A tryptophan set in a loop was the most distinctive residue of the site on the target, a dUTP diphosphatase from Mycoplasmatota. The site also included a cluster of acidic side chains and a hydrophobic patch on the target's helices. All structures, gains, losses and ties described here were computed, not measured.

Target sequence: MNFTDIFNKQLELDKELTQKALDLNPNFTKNDLEKRKLIALMVELGEFANEIETFKYWKKTRNLNRDFICEEFADLIHFLVSFGNDYNLPTTINSKIISNDINEQLIETFSAISQANNKINEEKLLNIFELVLGLAELYGLEENEIAKWYEIKNKKNHERIKTNY

Starting minibinder, 82 residues: SSDLDSLDEDGIIAFFEEFLESKYEEMKASGNPTLFVMFFTLFAAIMGPDDDPDRAARRAERRERGETLRDAKALMKDFLNQ

Predicted complex (target, then binder):
């Protein structure tokens, strides 16, 4: 998928977010920000998993909402593209699927994020991004849905910066 | 695991916190903490507070239907059986 426009929009949002973080805490380091972004990425993966409910084998009936699923996926893309700008990732990125079982894909994605720790680099970030796109393909999210919901969340995030959220 | 079935939300959160404290050294000694991270992250997603404006309404609805507590108990039972 071509993320060039998404990378550019995220770069503008991240300038505002970074400035706000520094205004609140002038001693905030790049390492402090990266750790928090990595934790946030894990949180959003959990939120996505919670919305698709594929790991919830105990449920007989599921009340899935595609808009909520796409919204959580857009939050994943936000942090991945933020890292992608920081590490100069290529802006055309393809999915990587390691298993036809989306739950095995989820486990591998959690593993890849957990092992990134304080040793974040381009290779690890690209692998995580490709695995997350693999989740989208396995679930059946379309490229136009991914782009649409990124735009919706990007606008919400800009509005929240203005209102001191 | 029979103790879990009688707990309310505050009880399941307290049980989860106590369980994590009891497993802290095992988690630190692990060369690959992926299962602990995944479990923690999924539990936080299920039991997350209603102060996130994007999630507040759907979280409140799930709590009202009893899904939140049911899902949290089921997840904890799976982890205890690891």
């Amino acid at each position: 998928m071509n993320f060039t426009d998404i990378f550019n929009k995220q770069l503008e949002l991240d300038k505002e977010l970074t400035q706000k973080a520094l205004d609140l805490n002038p001693n905030f380091t790049k390492n402090d920000l990266e750790k928090r972004k990595l934790i946030a990425l894990m949180v959003e993966l959990g939120e996505f998993a919670n919305e698709i409910e594929t790991f919830k084998y105990w449920k007989k009936t599921r009340n899935l909402n595609r808009d909520f699923i796409c919204e959580e996926f857009a939050d994943l893309i936000h942090f991945l593209v933020s890292f992608g700008n920081d590490y100069n990732l290529p802006t055309t990125i393809n999915s990587k699927i390691i298993s036809n079982d989306i739950n095995e894909q989820l486990i591998e994605t959690f593993s890849a994020i957990s092992q990134a720790n304080n040793k974040i680099n381009e290779e690890k970030l690209l692998n995580i991004f490709e695995l997350v796109l693999g989740l989208a393909e396995l679930y059946g999210l379309e490229e136009n849905e991914i782009a649409k919901w990124y735009e919706i969340k990007n606008k919400k995030n800009h509005e929240r910066i203005k209102t001191n959220y | 695991s029979s103790d879990l079935d009688s707990l309310d939300e505050d009880g399941i959160i307290a049980f989860f916190e106590e369980f994590l404290e009891s497993k802290y050294e095992e988690m630190k000694a692990s060369g690959n903490p992926t299962l602990f991270v995944m479990f923690f992250t999924l539990f936080a997603a299920i039991m997350g507070p209603d102060d996130d404006p994007d999630r507040a309404a759907r979280r409140a609805e799930r709590r009202e239907r009893g899904e939140t507590l049911r899902d949290a108990k089921a997840l904890m039972k799976d982890f205890l059986n690891q």

## Round 1

Consider F19R, A44N and R59K, which together improved predicted binding. Binder K59 kept the arginine's salt bridge to target E47, while positions 19 and 44 made no lasting contact before or after. Elsewhere, binder V37 and T41 gained packing on target M42, although other contacts were lost. No single replacement could be credited, and all three entered the parent, the best design so far.

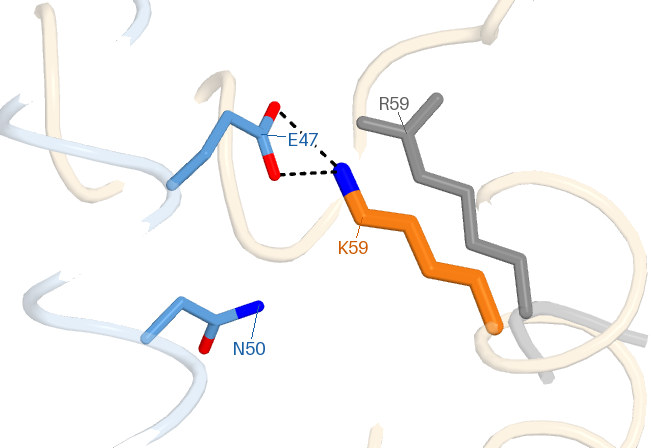
Binder R59K is shown with the old side chain gray, the new one orange, and target E47 and N50 blue. In every panel, a dashed line is a polar contact in that particular model; the text counts only contacts that most of the models share.

## Round 2

Once I46H, K59N and D78W were in the sequence, predicted affinity was far lower. In the parent, binder I46 grazed target N50 and F55, binder K59 paired with target E47, and binder D78 hydrogen-bonded to target Y57. The variant could not be placed reliably, leaving the cause unresolved.

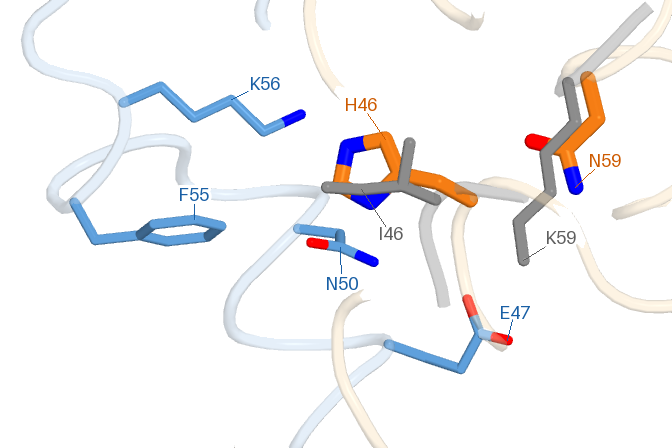
Binder I46H and K59N are shown with target E47, N50, F55 and K56.

## Round 3

The D52M, R65M and E67S variant, set against the parent, was a much weaker binder in the model. Binder D52 had formed salt bridges with target K153 and R160, and binder E67 with target K59. Their neutral successors only brushed these partners, a loss that probably outweighed binder M65's new packing on target N63.

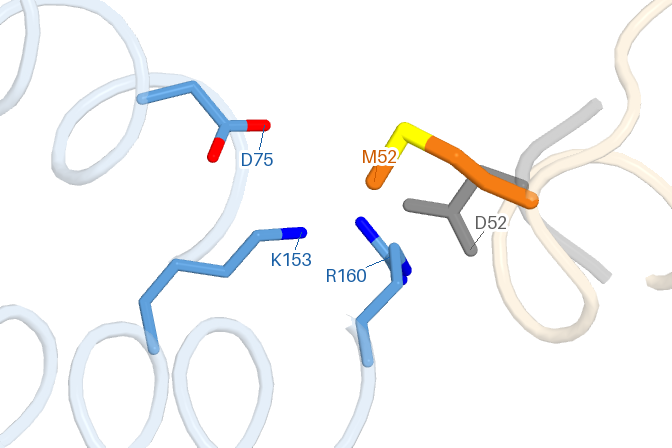
Binder D52M is shown with target D75, K153 and R160.

## Round 4

E18D, R55K and A74M, considered together, left predicted binding about the same, and the parent was retained. Binder K55 kept salt bridges to target E44, E72 and D75 but lost the one to E47. Binder M74 packed on target Y57 as well as W58, and binder position 18 stayed out of the interface.

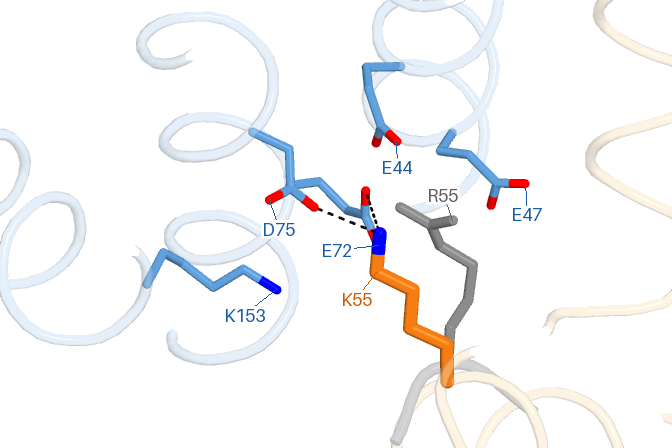
Binder R55K is shown with target E44, E47, E72, D75 and K153.

## Round 5

With D52H, R55W and E67A in place, computed affinity fell sharply, and no dependable pose emerged. All three original residues had formed salt bridges. A bulky, uncharged tryptophan plausibly suited the target's acidic cluster poorly, but its effect was not isolated.

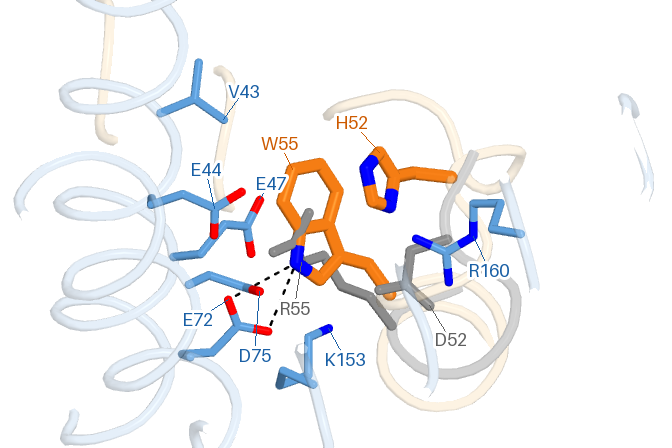
Binder R55W and D52H are shown with target V43, E44, E47, E72, D75, K153 and R160.

## Round 6

The D54E, K59N and D78W variant was predicted to bind more weakly than the parent. Binder E54 preserved the salt bridge to target K156. However, binder N59 lost the bridge to target E47, and binder W78 lay against target Y57 without the aspartate's hydrogen bond. Either loss could have contributed.

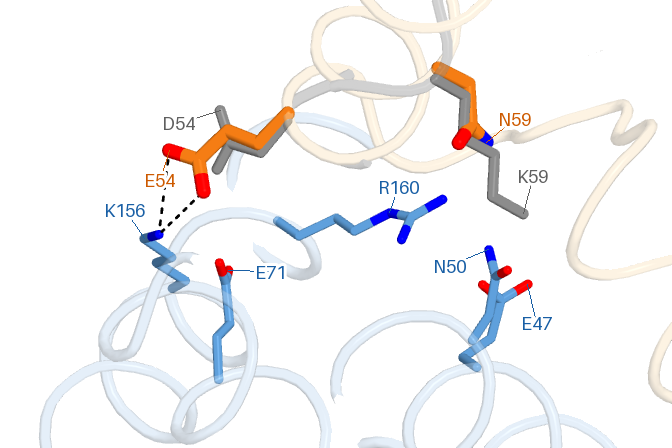
Binder D54E and K59N are shown with target E47, N50, E71, K156 and R160.

## Round 7

Consider L42V, D50G and R70V, which greatly worsened modelled binding. Binder L42 had spanned target F55 and F110, whereas the shorter valine reached only F55. Binder G50 removed a like charge near target E47, and binder position 70 still only skimmed target W58. Reduced packing or a more flexible binder loop may have been responsible.

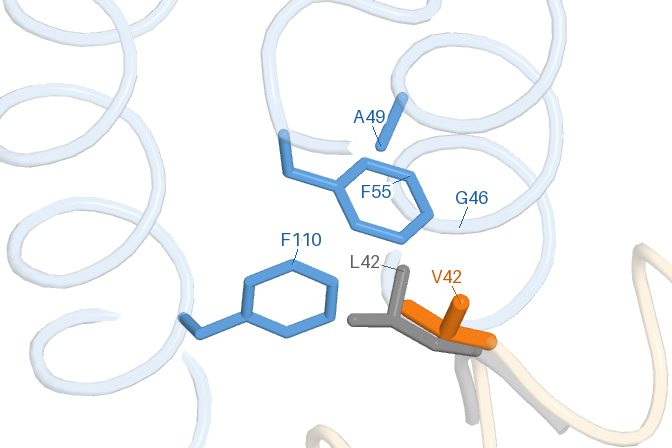
Binder L42V is shown with target G46, A49, F55 and F110.

## Round 8

Once R55K alone was introduced, expected affinity was essentially unchanged. The lysine again bridged to target E44, E72 and D75, gave up E47, and sat near the like charge of target K153. Positive charge thus seemed to matter more here than arginine's particular shape. The parent kept R55.

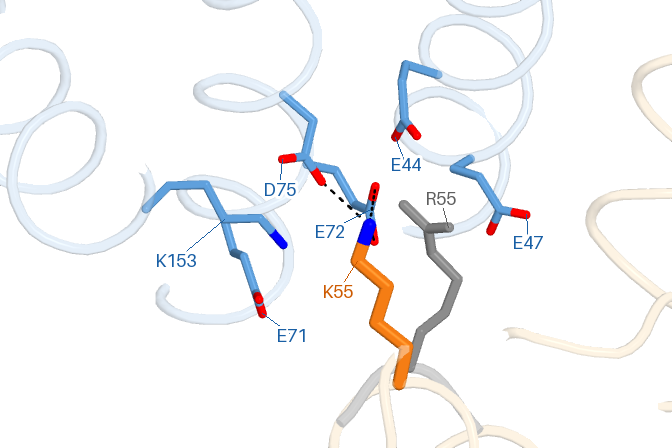
Binder R55K is shown with target E44, E47, E71, E72, D75 and K153.

## Round 9

The R19Q, T41I and R70E variant was roughly equivalent to the parent in predicted binding and was not adopted. Binder I41 added target V43 to the threonine's contacts with M42 and F110, binder E70 settled against target W58, and binder position 19 remained unengaged. The extra packing brought no evident net benefit.

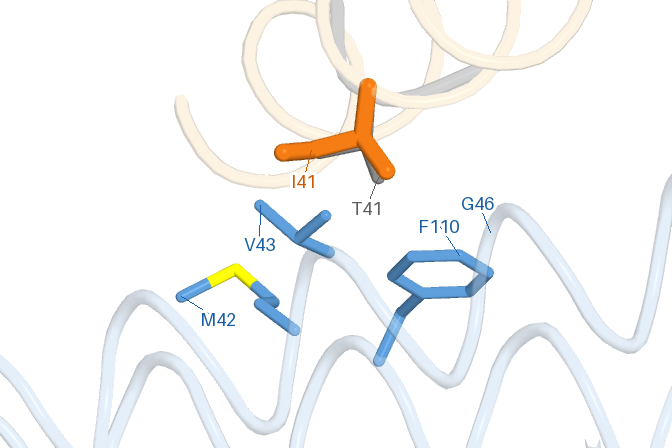
Binder T41I is shown with target M42, V43, G46 and F110.

## Round 10

Taken together, T34N, M38F and D50S made predicted binding far worse. Binder N34 added a hydrogen bond to target S111, binder F38 reached target I107 as well as F110, and binder S50 removed a like charge near target E47. These apparently favorable contacts did not explain the decline.

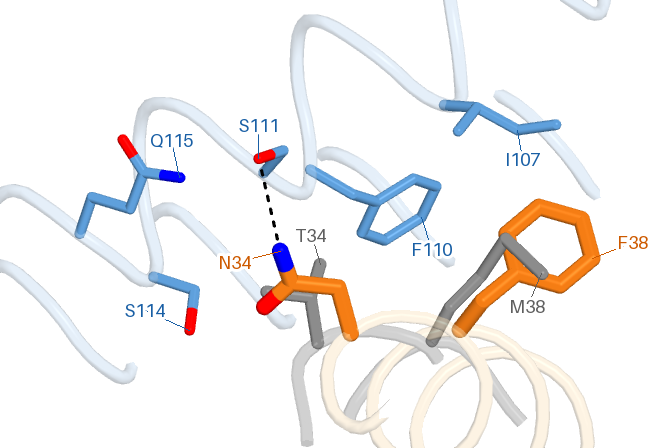
Binder M38F and T34N are shown with target I107, F110, S111, S114 and Q115.

## Round 11

After D54E, R55H and D78P were introduced, computed affinity was much lower. Binder E54 still paired with target K156, but binder H55 exchanged the arginine's salt bridges for hydrogen bonds to target E71 and E72. Binder P78 lost target Y57. Both the largely neutral histidine and a proline in the fourth helix were plausible liabilities.

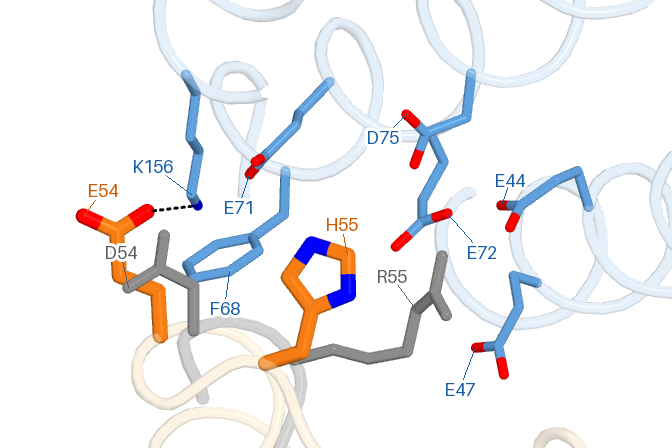
Binder R55H and D54E are shown with target E44, E47, F68, E71, E72, D75 and K156.

## Round 12

Against the parent, the L42F, R58W and E67R variant was a far weaker predicted binder, with no trustworthy placement. It enlarged binder L42, removed the charge that binder R58 offered target E51, E71 and E72, and reversed the charge facing target K59. Any of these could have disrupted the interface.

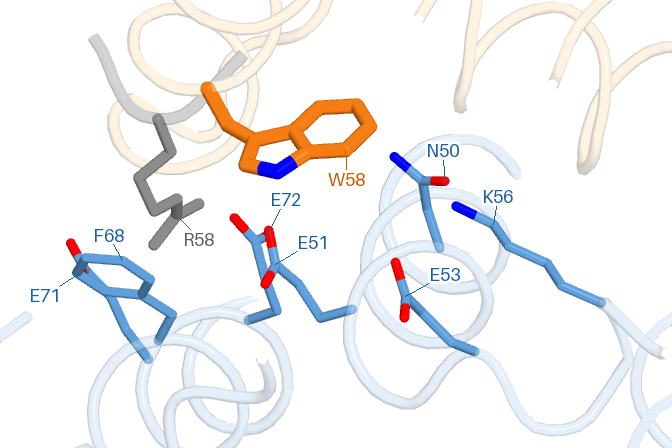
Binder R58W, laid onto the parent's pose, is shown with target N50, E51, E53, K56, F68, E71 and E72.

## Round 13

Consider L42Y, which by itself worsened predicted binding. The tyrosine retained target F55 and F110 and added G46 and A49, but binder V37 and T41 lost target M42, and binder A45 lost target G46. The larger ring may have displaced the binder's second helix from the hydrophobic patch.

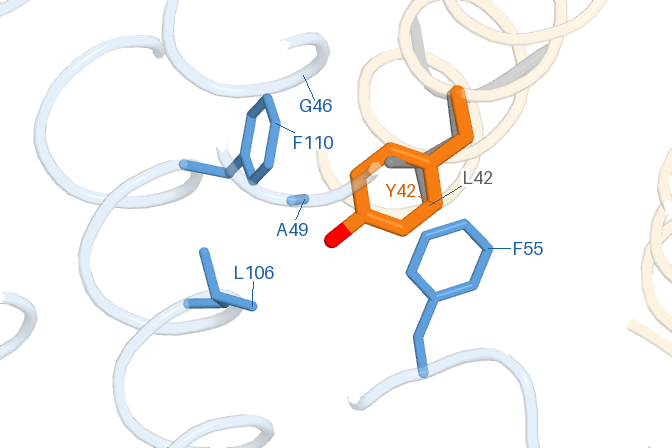
Binder L42Y is shown with target G46, A49, F55, L106 and F110.

## Round 14

Once T34D was in the sequence, predicted affinity was higher, and the variant became the parent. The threonine had simply rested on target S111, whereas the aspartate hydrogen-bonded to S111 and Q115 and also contacted S114. Binder M38 regained target I107. A carboxylate, a good hydrogen-bond acceptor, appeared to suit this polar edge of the patch.

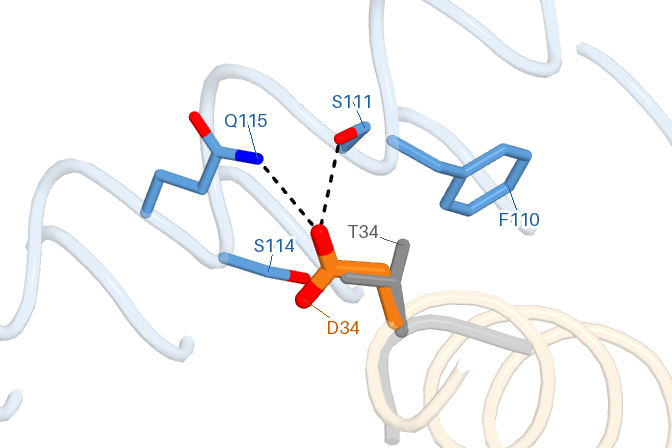
Binder T34D is shown with target F110, S111, S114 and Q115.

## Round 15

The L4I, D54E and A74M variant was a stronger predicted binder than the parent and succeeded it. Binder M74 extended the alanine's packing on target W58 to Y57, binder E54 kept the bridge to target K156, and binder position 4 had no persistent contact. The added packing may have helped, but A74M had also appeared in the neutral round 4, so credit remained uncertain.

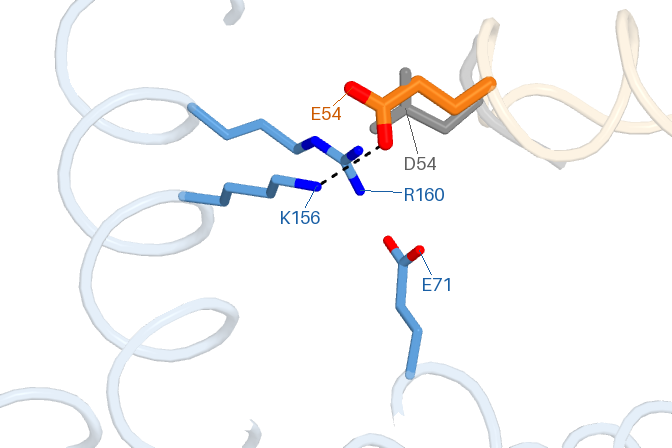
Binder D54E is shown with target E71, K156 and R160.

## Round 16

Consider A45Q, K59N and R62Q, which severely weakened modelled binding and left no credible pose. Binder A45 had fitted against target G46, E47 and N50, where glutamine may have lacked room. The other replacements removed the charges that had paired with target E47 and E51.

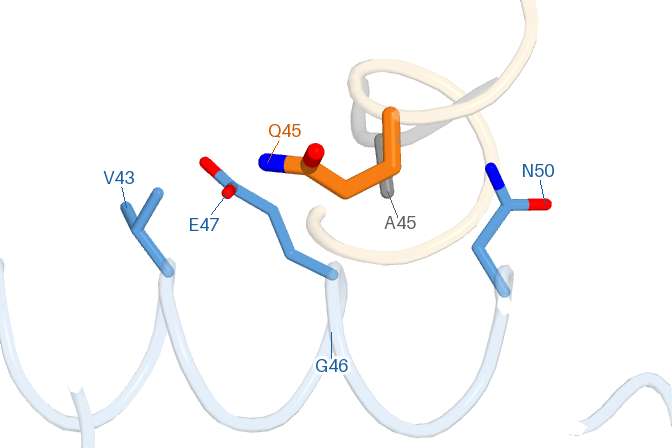
Binder A45Q is shown with target V43, G46, E47 and N50.

## The design and its interface

The best design came from round 15 and was predicted to bind far better than the start. It carried L4I, F19R, T34D, A44N, D54E, R59K and A74M, and its interface was modelled with confidence.

Final sequence: SSDIDSLDEDGIIAFFEERLESKYEEMKASGNPDLFVMFFTLFNAIMGPDDDPERAARKAERRERGETLRDAKMLMKDFLNQ

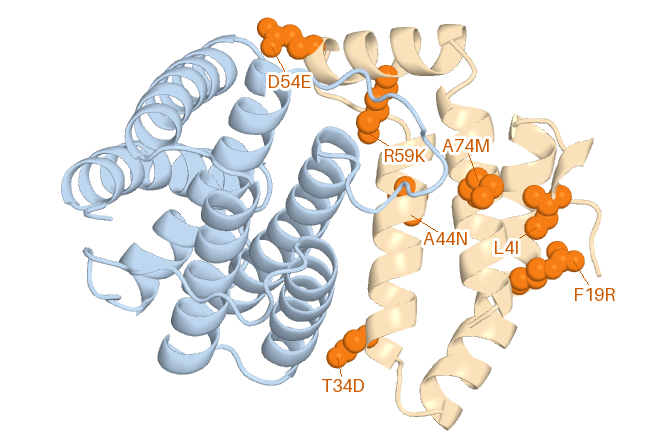
The whole final complex is shown with the target pale blue, the binder pale orange, and side chains that differ from the start as orange spheres.

On the binder's second helix, the predictions favored aspartate at 34, facing target S111 and Q115, the only gain traced to a single replacement. Moderately sized binder V37, M38, T41 and L42 covered target M42, F55, I107 and F110, and the small binder A45 lay against target G46. Tyrosine at 42 was disfavored on its own.

On the third helix, they favored positive side chains at binder 55, 58, 59 and 62 against the acidic cluster, with lysine tolerated at 55. Acidic binder residues at 52 and 54 met target K153, K156 and R160. On the fourth helix, binder E67 and D71 paired with the target's loop lysines, while binder D71, M74 and D78 engaged target Y57 and W58.

The predictions argued against neutralizing salt-bridge partners, shortening L42, or adding bulk at binder 38 or 45, although that evidence came from combined replacements. Additional contacts alone did not ensure better predicted binding.